Engineer: What surface does the binder cover on this target, a GNAT family N-acetyltransferase from Actinomycetes?

The target sequence: MPTQWFELEEPDDYLDLEITEPERAFVEALRSHTAQWPSQGAGGEISRPETGDALLAYITLSDPETPLSLIDIGVHLSGDQLRGDRLHNQLFTLPDRPSAWALNAEGRPQELARRTAEWMRTALHRPVVLYVWLHDGYAYAARYAFADRDETLSQLYNRQYAPDGQAEALTEAGHAHGRGWIQTTGLPTPDLYLHIRGNLDRAALPSGIRATTQRGPIAGVWYE

The starting binder, 63 residues: PITLEEFLDIVDLYPLTSGEARELLEEVPDLTEETKEELLEAIAKKSEEMFRQIISAIEKRLS

Backbone model:
Amino acid sequence: MPTQWFELEEPDDYLDLEITEPERAFVEALRSHTAQWPSQGAGGEISRPETGDALLAYITLSDPETPLSLIDIGVHLSGDQLRGDRLHNQLFTLPDRPSAWALNAEGRPQELARRTAEWMRTALHRPVVLYVWLHDGYAYAARYAFADRDETLSQLYNRQYAPDGQAEALTEAGHAHGRGWIQTTGLPTPDLYLHIRGNLDRAALPSGIRATTQRGPIAGVWYE
Amino acid sequence: PITLEEFLDIVDLYPLTSGEARELLEEVPDLTEETKEELLEAIAKKSEEMFRQIISAIEKRLS
């Protein structure tokens, strides 16, 4: 586990990535701006995506009890231009349609690193919850979400435990992706939630929803 | 057929089995076989782990 954000394991890792001098300045400044961040459950990565010439810096937000990636958030540095957004899984490419919280900046490496760190810190504080739907005592659906704006991070629907006929009705009503991946946005109000990480005070939870076990993902980290 | 972007949007949001991922990826044009296998290998491993951990977390938190 890295002890510092954006840590490179060996001094010659910069050479393997073919890091230019401005890119080195960016990375060193980013490491400096993130040096006091809590190290638990974090690391950040510096790499090059398979496509394009940009330098990639990204972080992964996960459920700390189930170390599954929920979202990758990062920046592509190309010359003096910086573009940041959620990143597509596996390829770390920027989405065709920018998110509402995308970062766009131009400037010197040190300023771009400062803006990257601020932008990432904001994302790390966003409330993440796991919503759960129950039927006959079994969990049949779950959704990880940024709870401040109800943005889905990852979702699961288990037809075996769902109410009879529900999946078919949801598909008919247009609440399915592709060939039947059910969108949990079409479900009734979730039965309960768990606080996963981030600042729950910023959440817009459904009225009257019950917490199952209230805990922060890492005690005292990113609550504020 | 679907675009790579559409494929990635699905795999960002859903834990797919490796069979589901393979079927969906076959609808994406213009990928080399090497790129397809790299995507499938990473998605299958992550998707299986995510699926098991999501189910386990739900069951653990309900007890």
């Amino acid at each position: 586990m890295p002890t510092q954000w954006f840590e490179l394991e060996e001094p010659d890792d910069y050479l393997d990535l073919e890091i230019t001098e401005p890119e080195r300045a960016f990375v060193e400044a980013l490491r400096s701006h993130t040096a006091q961040w809590p190290s638990q459950g974090a690391g950040g990565e510096i790499s090059r995506p398979e496509t394009g010439d940009a330098l990639l810096a990204y972080i992964t937000l996960s459920d700390p009890e189930t170390p599954l990636s929920l979202i990758d958030i990062g920046v592509h540095l190309s010359g003096d231009q910086l573009r940041g957004d959620r990143l597509h899984n596996q390829l770390f490419t920027l989405p065709d349609r920018p998110s509402a919280w995308a970062l766009n900046a131009e400037g010197r490496p040190q300023e771009l690193a400062r803006r990257t760190a601020e932008w990432m810190r904001t994302a790390l504080h966003r409330p993440v919850v796991l919503y759960v739907w129950l039927h006959d005592g079994y969990a049949y659906a779950a959704r990880y979400a940024f709870a401040d704006r109800d943005e889905t991070l990852s979702q699961l629907y288990n037809r075996q435990y769902a109410p009879d006929g529900q999946a078919e009705a949801l598909t008919e009503a247009g609440h399915a992706h592709g060939r039947g991946w059910i969108q949990t946005t079409g479900l009734p109000t979730p039965d309960l939630y768990l606080h996963i990480r981030g600042n729950l005070d910023r959440a817009a939870l459904p009225s009257g929803i019950r917490a199952t076990t209230q805990r922060g993902p890492i005690a005292g980290v990113w609550y504020e | 057929p679907i675009t790579l972007e559409e494929f990635l949007d699905i795999v960002d949001l859903y834990p797919l089995t490796s069979g589901e991922a393979r079927e969906l990826l076959e609808e994406v044009p213009d990928l080399t076989e090497e790129t397809k296998e790299e995507l499938l290998e990473a998605i299958a491993k992550k998707s299986e782990e995510m699926f098991r951990q999501i189910i386990s977390a739900i069951e653990k938190r309900l007890s």

Analyst: It covers strands bearing hydrophobic side chains and the loops around them, many polar or charged. The binder's first and third helices make most of the contact. Every structure and binding outcome here is computed, and none is measured.

Engineer: The first round puts asparagine in place of the binder's Tyr14 and aspartate in place of Gln53. Would that beat the starting design?

Analyst: Most likely, yes, so this becomes the running best. Loop residue Asn14 keeps the hydrogen bond to target Gln155 but gives up tyrosine's contacts with His177, Trp181 and Ile182. On the third helix, Asp53 adds target Thr66 to its Leu68 contact. These contacts don't readily explain the gain.

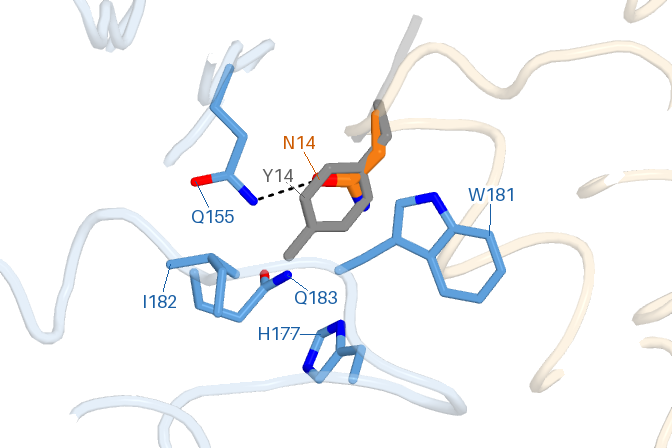
Asparagine in place of Tyr14 near target Gln155, His177 and Trp181, with the old side chain gray, the new one orange and target residues blue. In every panel, a dashed line is a polar contact in that particular model; the discussion ignores those that don't recur across predictions.

Engineer: Compared with the running best, does glutamate in place of Leu13, with glutamine in place of Glu20, improve binding?

Analyst: No, predicted binding is on a par, so neither is kept. Glu13 loses target Leu153 but retains Thr152 and the backbone hydrogen bond to Gln155. On the second helix, Gln20 rests against target Trp181 as glutamate does.

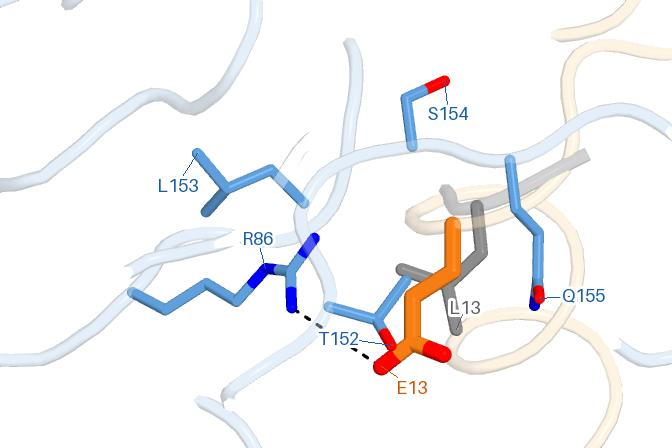
Glutamate in place of Leu13, beside target Thr152, Leu153 and Gln155.

Engineer: Will serine in place of Asp12 and lysine in place of Glu20 let the binder engage more strongly?

Analyst: No, less strongly, by prediction. Ser12 still bonds to the backbone of target Asn89 but loses His88. Lys20 adds target Tyr223 and Glu224 to its Trp181 contact, which perhaps cannot make up for that loss.

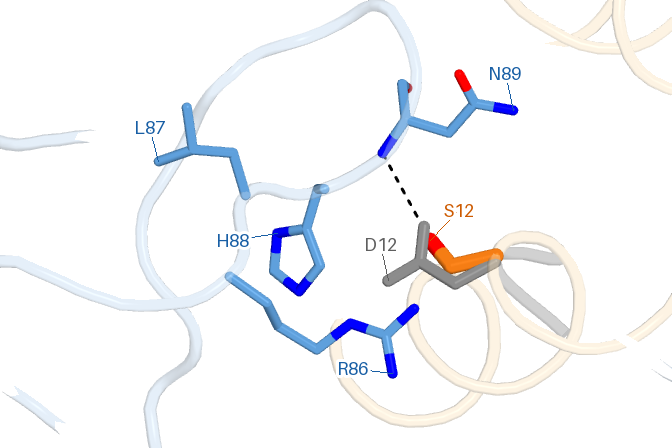
Serine in place of Asp12, near target Arg86, His88 and Asn89.

Engineer: Valine in place of Leu8 and histidine in place of Arg61: beneficial, detrimental or neutral?

Analyst: Strongly detrimental, as modelled. Val8 keeps target His88 and Leu91. Arg61, near the third helix's end, forms a salt bridge with target Asp63 and lies against Glu65 and Leu194, whereas histidine only grazes Gln214. Being shorter and mostly uncharged, it is the likelier culprit.

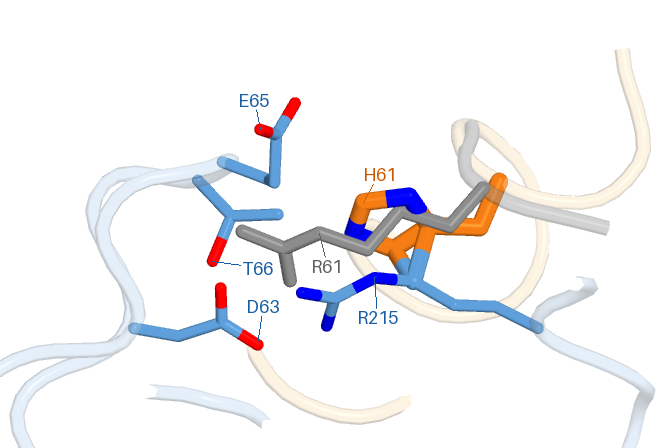
Histidine in place of Arg61, with the old binder laid onto the new pose, and target Asp63, Glu65 and Arg215.

Engineer: Does glycine in place of Ile10, with glutamine in place of Glu20, help or harm?

Analyst: It harms predicted binding greatly, leaving no reliable placement on the target. Gln20 appeared earlier in a neutral pair, so suspicion falls on glycine. It removes the side chain that meets target His177 and may loosen the first helix.

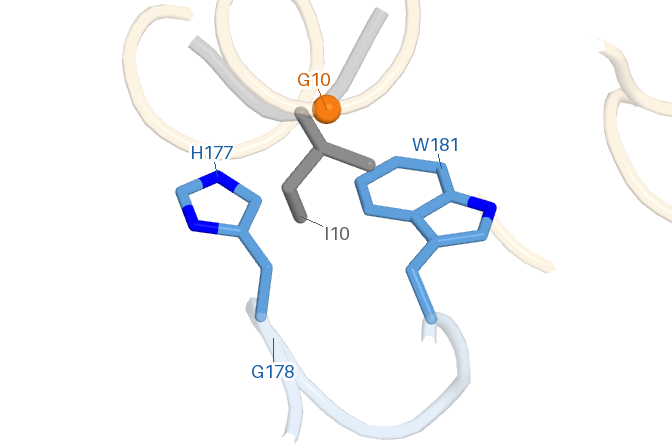
Glycine in place of Ile10, near target His177, Gly178 and Trp181.

Engineer: Would a variant with histidine in place of Asp12 and glutamine in place of Arg61 beat the running best?

Analyst: Probably not; it would fall far short. Its position on the target is uncertain, so I cannot describe new contacts. The changes remove the carboxylate that bonds to target His88 and the positive charge that pairs with Asp63, and either could matter.

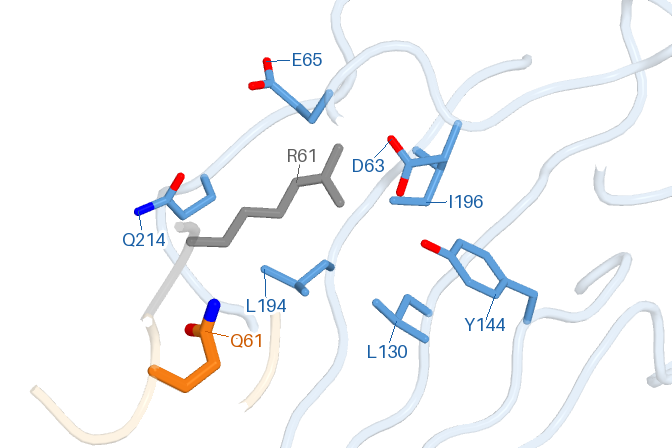
Glutamine in place of Arg61, with the variant laid onto the earlier design's pose, near target Asp63, Glu65 and Leu194.

Engineer: Does binding improve with aspartate in place of Glu5 and arginine in place of Phe51?

Analyst: Yes, predicted binding improves greatly, and this becomes the running best. Asp5 lies less against target His88 but keeps its hydrogen bonds to that residue and the Asp96 backbone. Arg51 meets target Leu156 as phenylalanine does, and binder Pro15 now touches Leu156 too. Such small differences don't account for so large a gain.

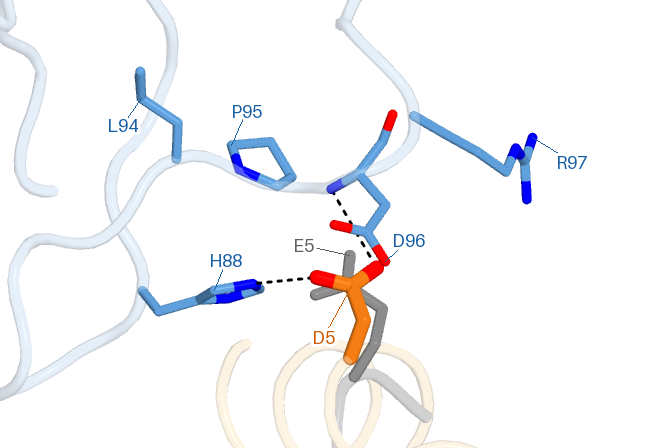
Aspartate in place of Glu5, beside target His88, Pro95 and Asp96.

Engineer: Will serine in place of Leu13, aspartate in place of Arg51 and methionine in place of Ile58 strengthen the interaction?

Analyst: No, it is predicted to be much weaker. Ser13 keeps the backbone bond to target Gln155 but loses Thr152 and Leu153. Asp51 hardly reaches target Leu156, while Met58 preserves the contact with Ala142. The two shortened side chains plausibly leave the strands poorly covered.

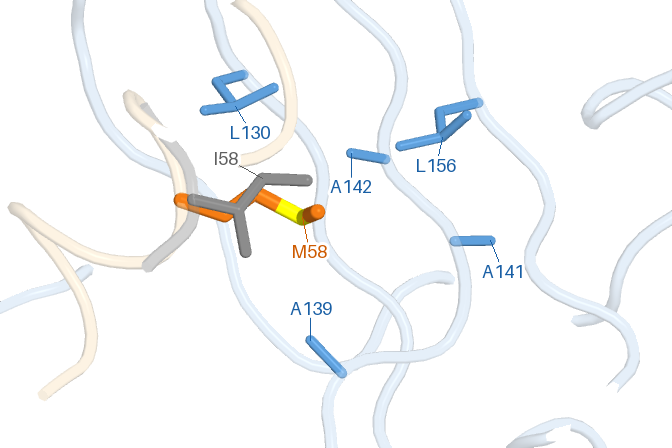
Methionine in place of Ile58, near target Leu130, Ala142 and Leu156.

Engineer: What label fits asparagine in place of Asp5, proline in place of Ala42 and proline in place of Leu62?

Analyst: Detrimental, in the prediction. Asn5 trades its hydrogen bond to target His88 for one to the Leu94 backbone. Pro42 sits closer against target Gln90, but Pro62 loses Leu192, and binder Arg61 loses its bridge to target Asp63. The prolines may distort the third helix, since they cannot donate a backbone hydrogen bond.

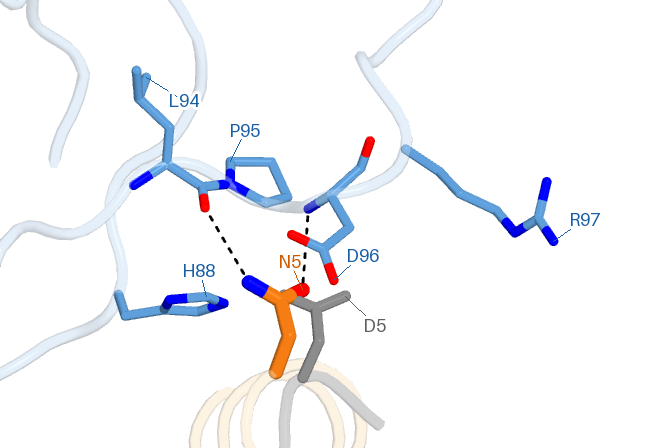
Asparagine in place of Asp5, near target His88, Leu94 and Asp96.

Engineer: Tell me plainly whether serine in place of Leu13, with leucine in place of Ala57, helps or harms.

Analyst: It harms modelled binding severely. Leu57 touches target Thr66 as alanine does, while Ser13 again loses Thr152 and Leu153. Since the earlier pair containing Glu13 holds level, position 13 may need length more than strict hydrophobicity, though serine is never tried alone.

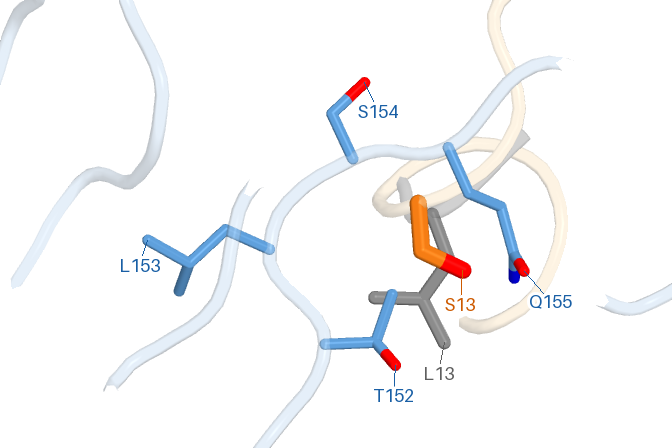
Serine in place of Leu13, beside target Thr152, Leu153 and Gln155.

Engineer: Suppose we had methionine in place of Glu23 and tyrosine in place of Arg61. Would that beat the running best?

Analyst: Probably not; it would fall short. Met23, on the second helix, gives up a salt bridge to target Arg179. Tyr61 still meets target Leu194 but cannot replace arginine's bridges to Asp63 and Glu65. Either loss of charge pairing could contribute.

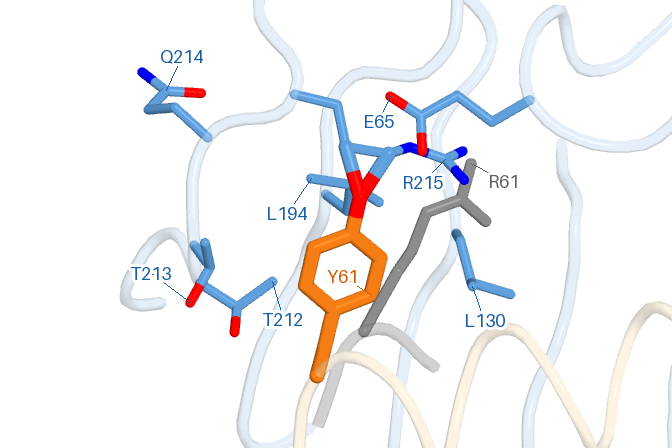
Tyrosine in place of Arg61, near target Glu65, Leu194 and Arg215.

Engineer: Is binding improved by phenylalanine in place of Ile54, valine in place of Ile58 and glutamate in place of Lys60?

Analyst: Yes, predicted binding improves, and all three enter the running best. Ile54 meets target Tyr144 and Leu156, and the phenyl ring also reaches Leu68, Ala142, Ser154 and Gln155. Val58 adds target Leu130 to Ala142, while position 60 stays at the margin. Fuller packing of the third helix against the strands is a likely reason.

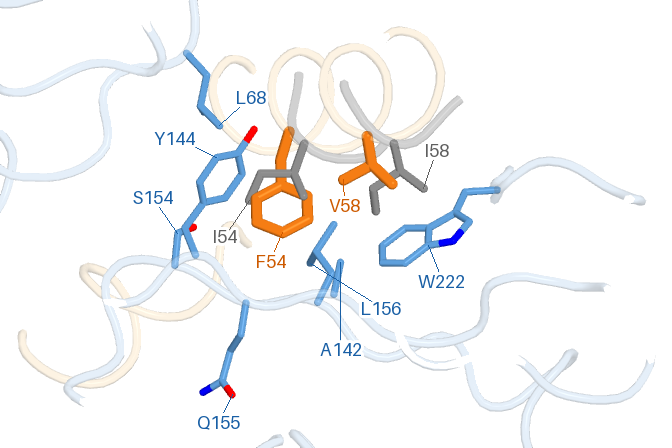
Phenylalanine in place of Ile54 and valine in place of Ile58, near target Leu68, Ala142, Tyr144 and Leu156.

Engineer: Will the binder engage more strongly with isoleucine in place of Leu8 and phenylalanine in place of Arg51?

Analyst: No, far less strongly, as computed. Ile8 keeps target His88 and Leu91, though binder Asp12 loses its hydrogen bond to His88. Phe51 retains target Leu156 but forfeits a salt bridge that Arg51 makes with Glu224 in the running best. That suggests the charge is useful, although isoleucine's branching may also hurt.

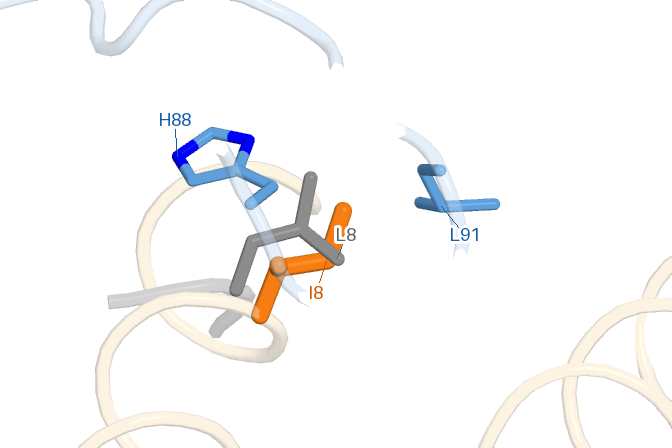
Isoleucine in place of Leu8, beside target His88 and Leu91.

Engineer: Choose a label for alanine in place of Glu20 with methionine in place of Phe54.

Analyst: Detrimental, by prediction. Ala20 still touches target Trp181, and Met54 reaches the same target residues as phenylalanine, so the contacts give no clear explanation. A rigid ring may fill that space better than a flexible chain.

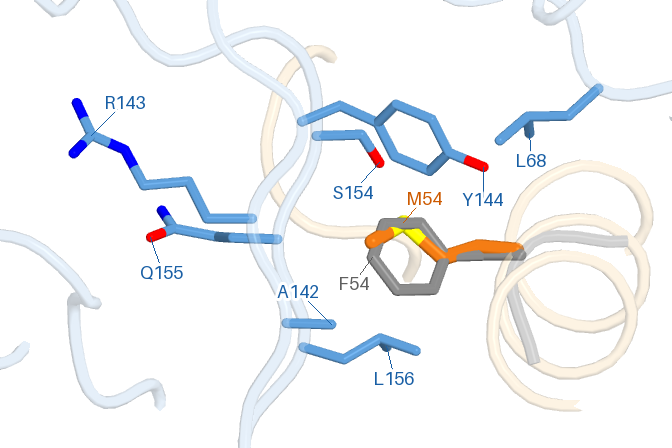
Methionine in place of Phe54, among target Leu68, Ala142, Tyr144 and Leu156.

Engineer: Do threonine in place of Pro15 and tyrosine in place of Arg61 help or harm?

Analyst: They are expected to harm binding greatly. Thr15 only brushes target Leu156, which proline rests against. Tyr61 leaves target Asp63, Glu65, Leu194 and Ile196 for Gln214, Arg215, Gly216 and Trp222. Those new contacts seem a poor exchange for the salt bridges, and the binder's loop may also miss proline's stiffness.

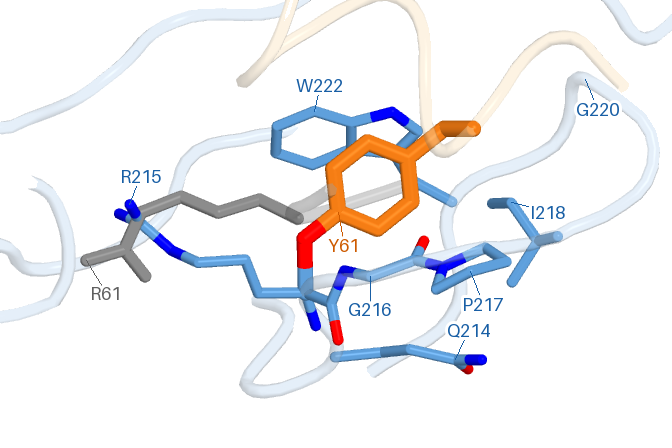
Tyrosine in place of Arg61, with the old binder laid onto the new pose, near target Gln214, Arg215 and Trp222.

Engineer: Would glutamine in place of Glu23 and lysine in place of Glu60 beat the running best?

Analyst: Probably not; they'd be even, so neither is kept. Gln23 loses the bridge to target Arg179, and Lys60, like glutamate, only skims Glu65. That bridge looks dispensable, which points toward Tyr61 as the trouble in the earlier round with Met23.

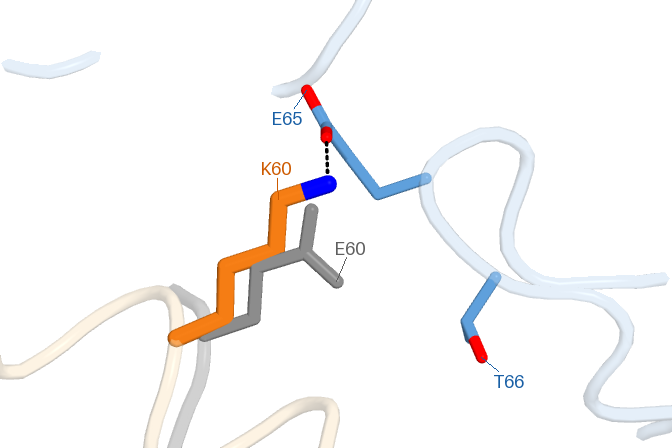
Lysine in place of Glu60, near target Glu65 and Thr66.

Engineer: Does valine in place of Ile55, with glutamine in place of Arg61, improve binding?

Analyst: No, predicted binding declines sharply. Val55 keeps target Trp222 but loses Leu156. Gln61 just grazes target Gly216, without arginine's salt bridges or its contacts with Leu194 and Ile196. Every variant lacking Arg61 fares worse, though each carries another change too.

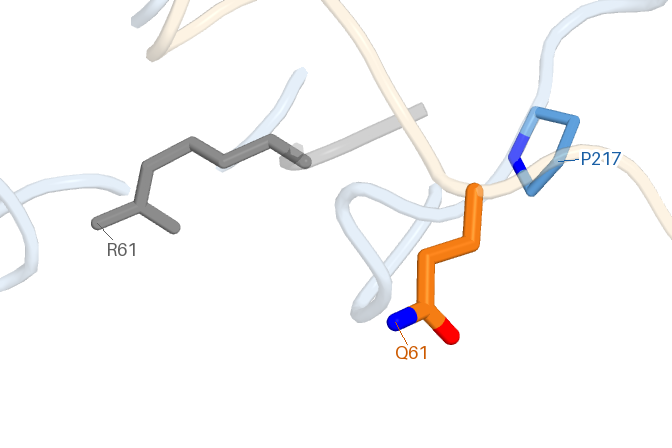
Glutamine in place of Arg61, with the old binder laid onto the new pose, near target Pro217.

Engineer: Which design is best overall?

Analyst: The one carrying Asp5, Asn14, Arg51, Asp53, Phe54, Val58 and Glu60. It is predicted to bind far better than the start, with a confidently modelled interface.

Its sequence: PITLDEFLDIVDLNPLTSGEARELLEEVPDLTEETKEELLEAIAKKSEEMRRDFISAVEERLS

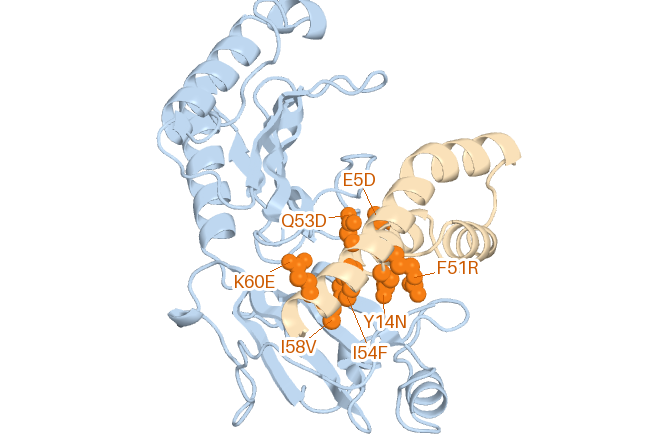
The whole final complex, with the target pale blue, the binder pale orange and side chains that differ from the start as orange spheres.

Engineer: What does this target want from a binder?

Analyst: The predictions favor a third helix with hydrophobic side chains against the strands: an aromatic ring at 54 by target Tyr144 and Leu156, with Ile55 and Val58 alongside. They also favor arginine at 61, for target Asp63 and Glu65, and at 51, for Glu224, where a long stem can pack while the tip pairs charges.

On the first helix, they favor aspartates at 5 and 12 and leucine at 8 around target His88, Ile10 against His177, and a long side chain at 13 over Thr152. In the following loop, they favor Asn14 by target Gln155 and Pro15 on Leu156. Binder positions 23 and 60 appear more forgiving.

They disfavor replacing either arginine or Asp12, cutting positions 10 or 13 down to glycine or serine, and putting prolines in the third helix. Since the changes come in groups, each single-position preference remains an inference.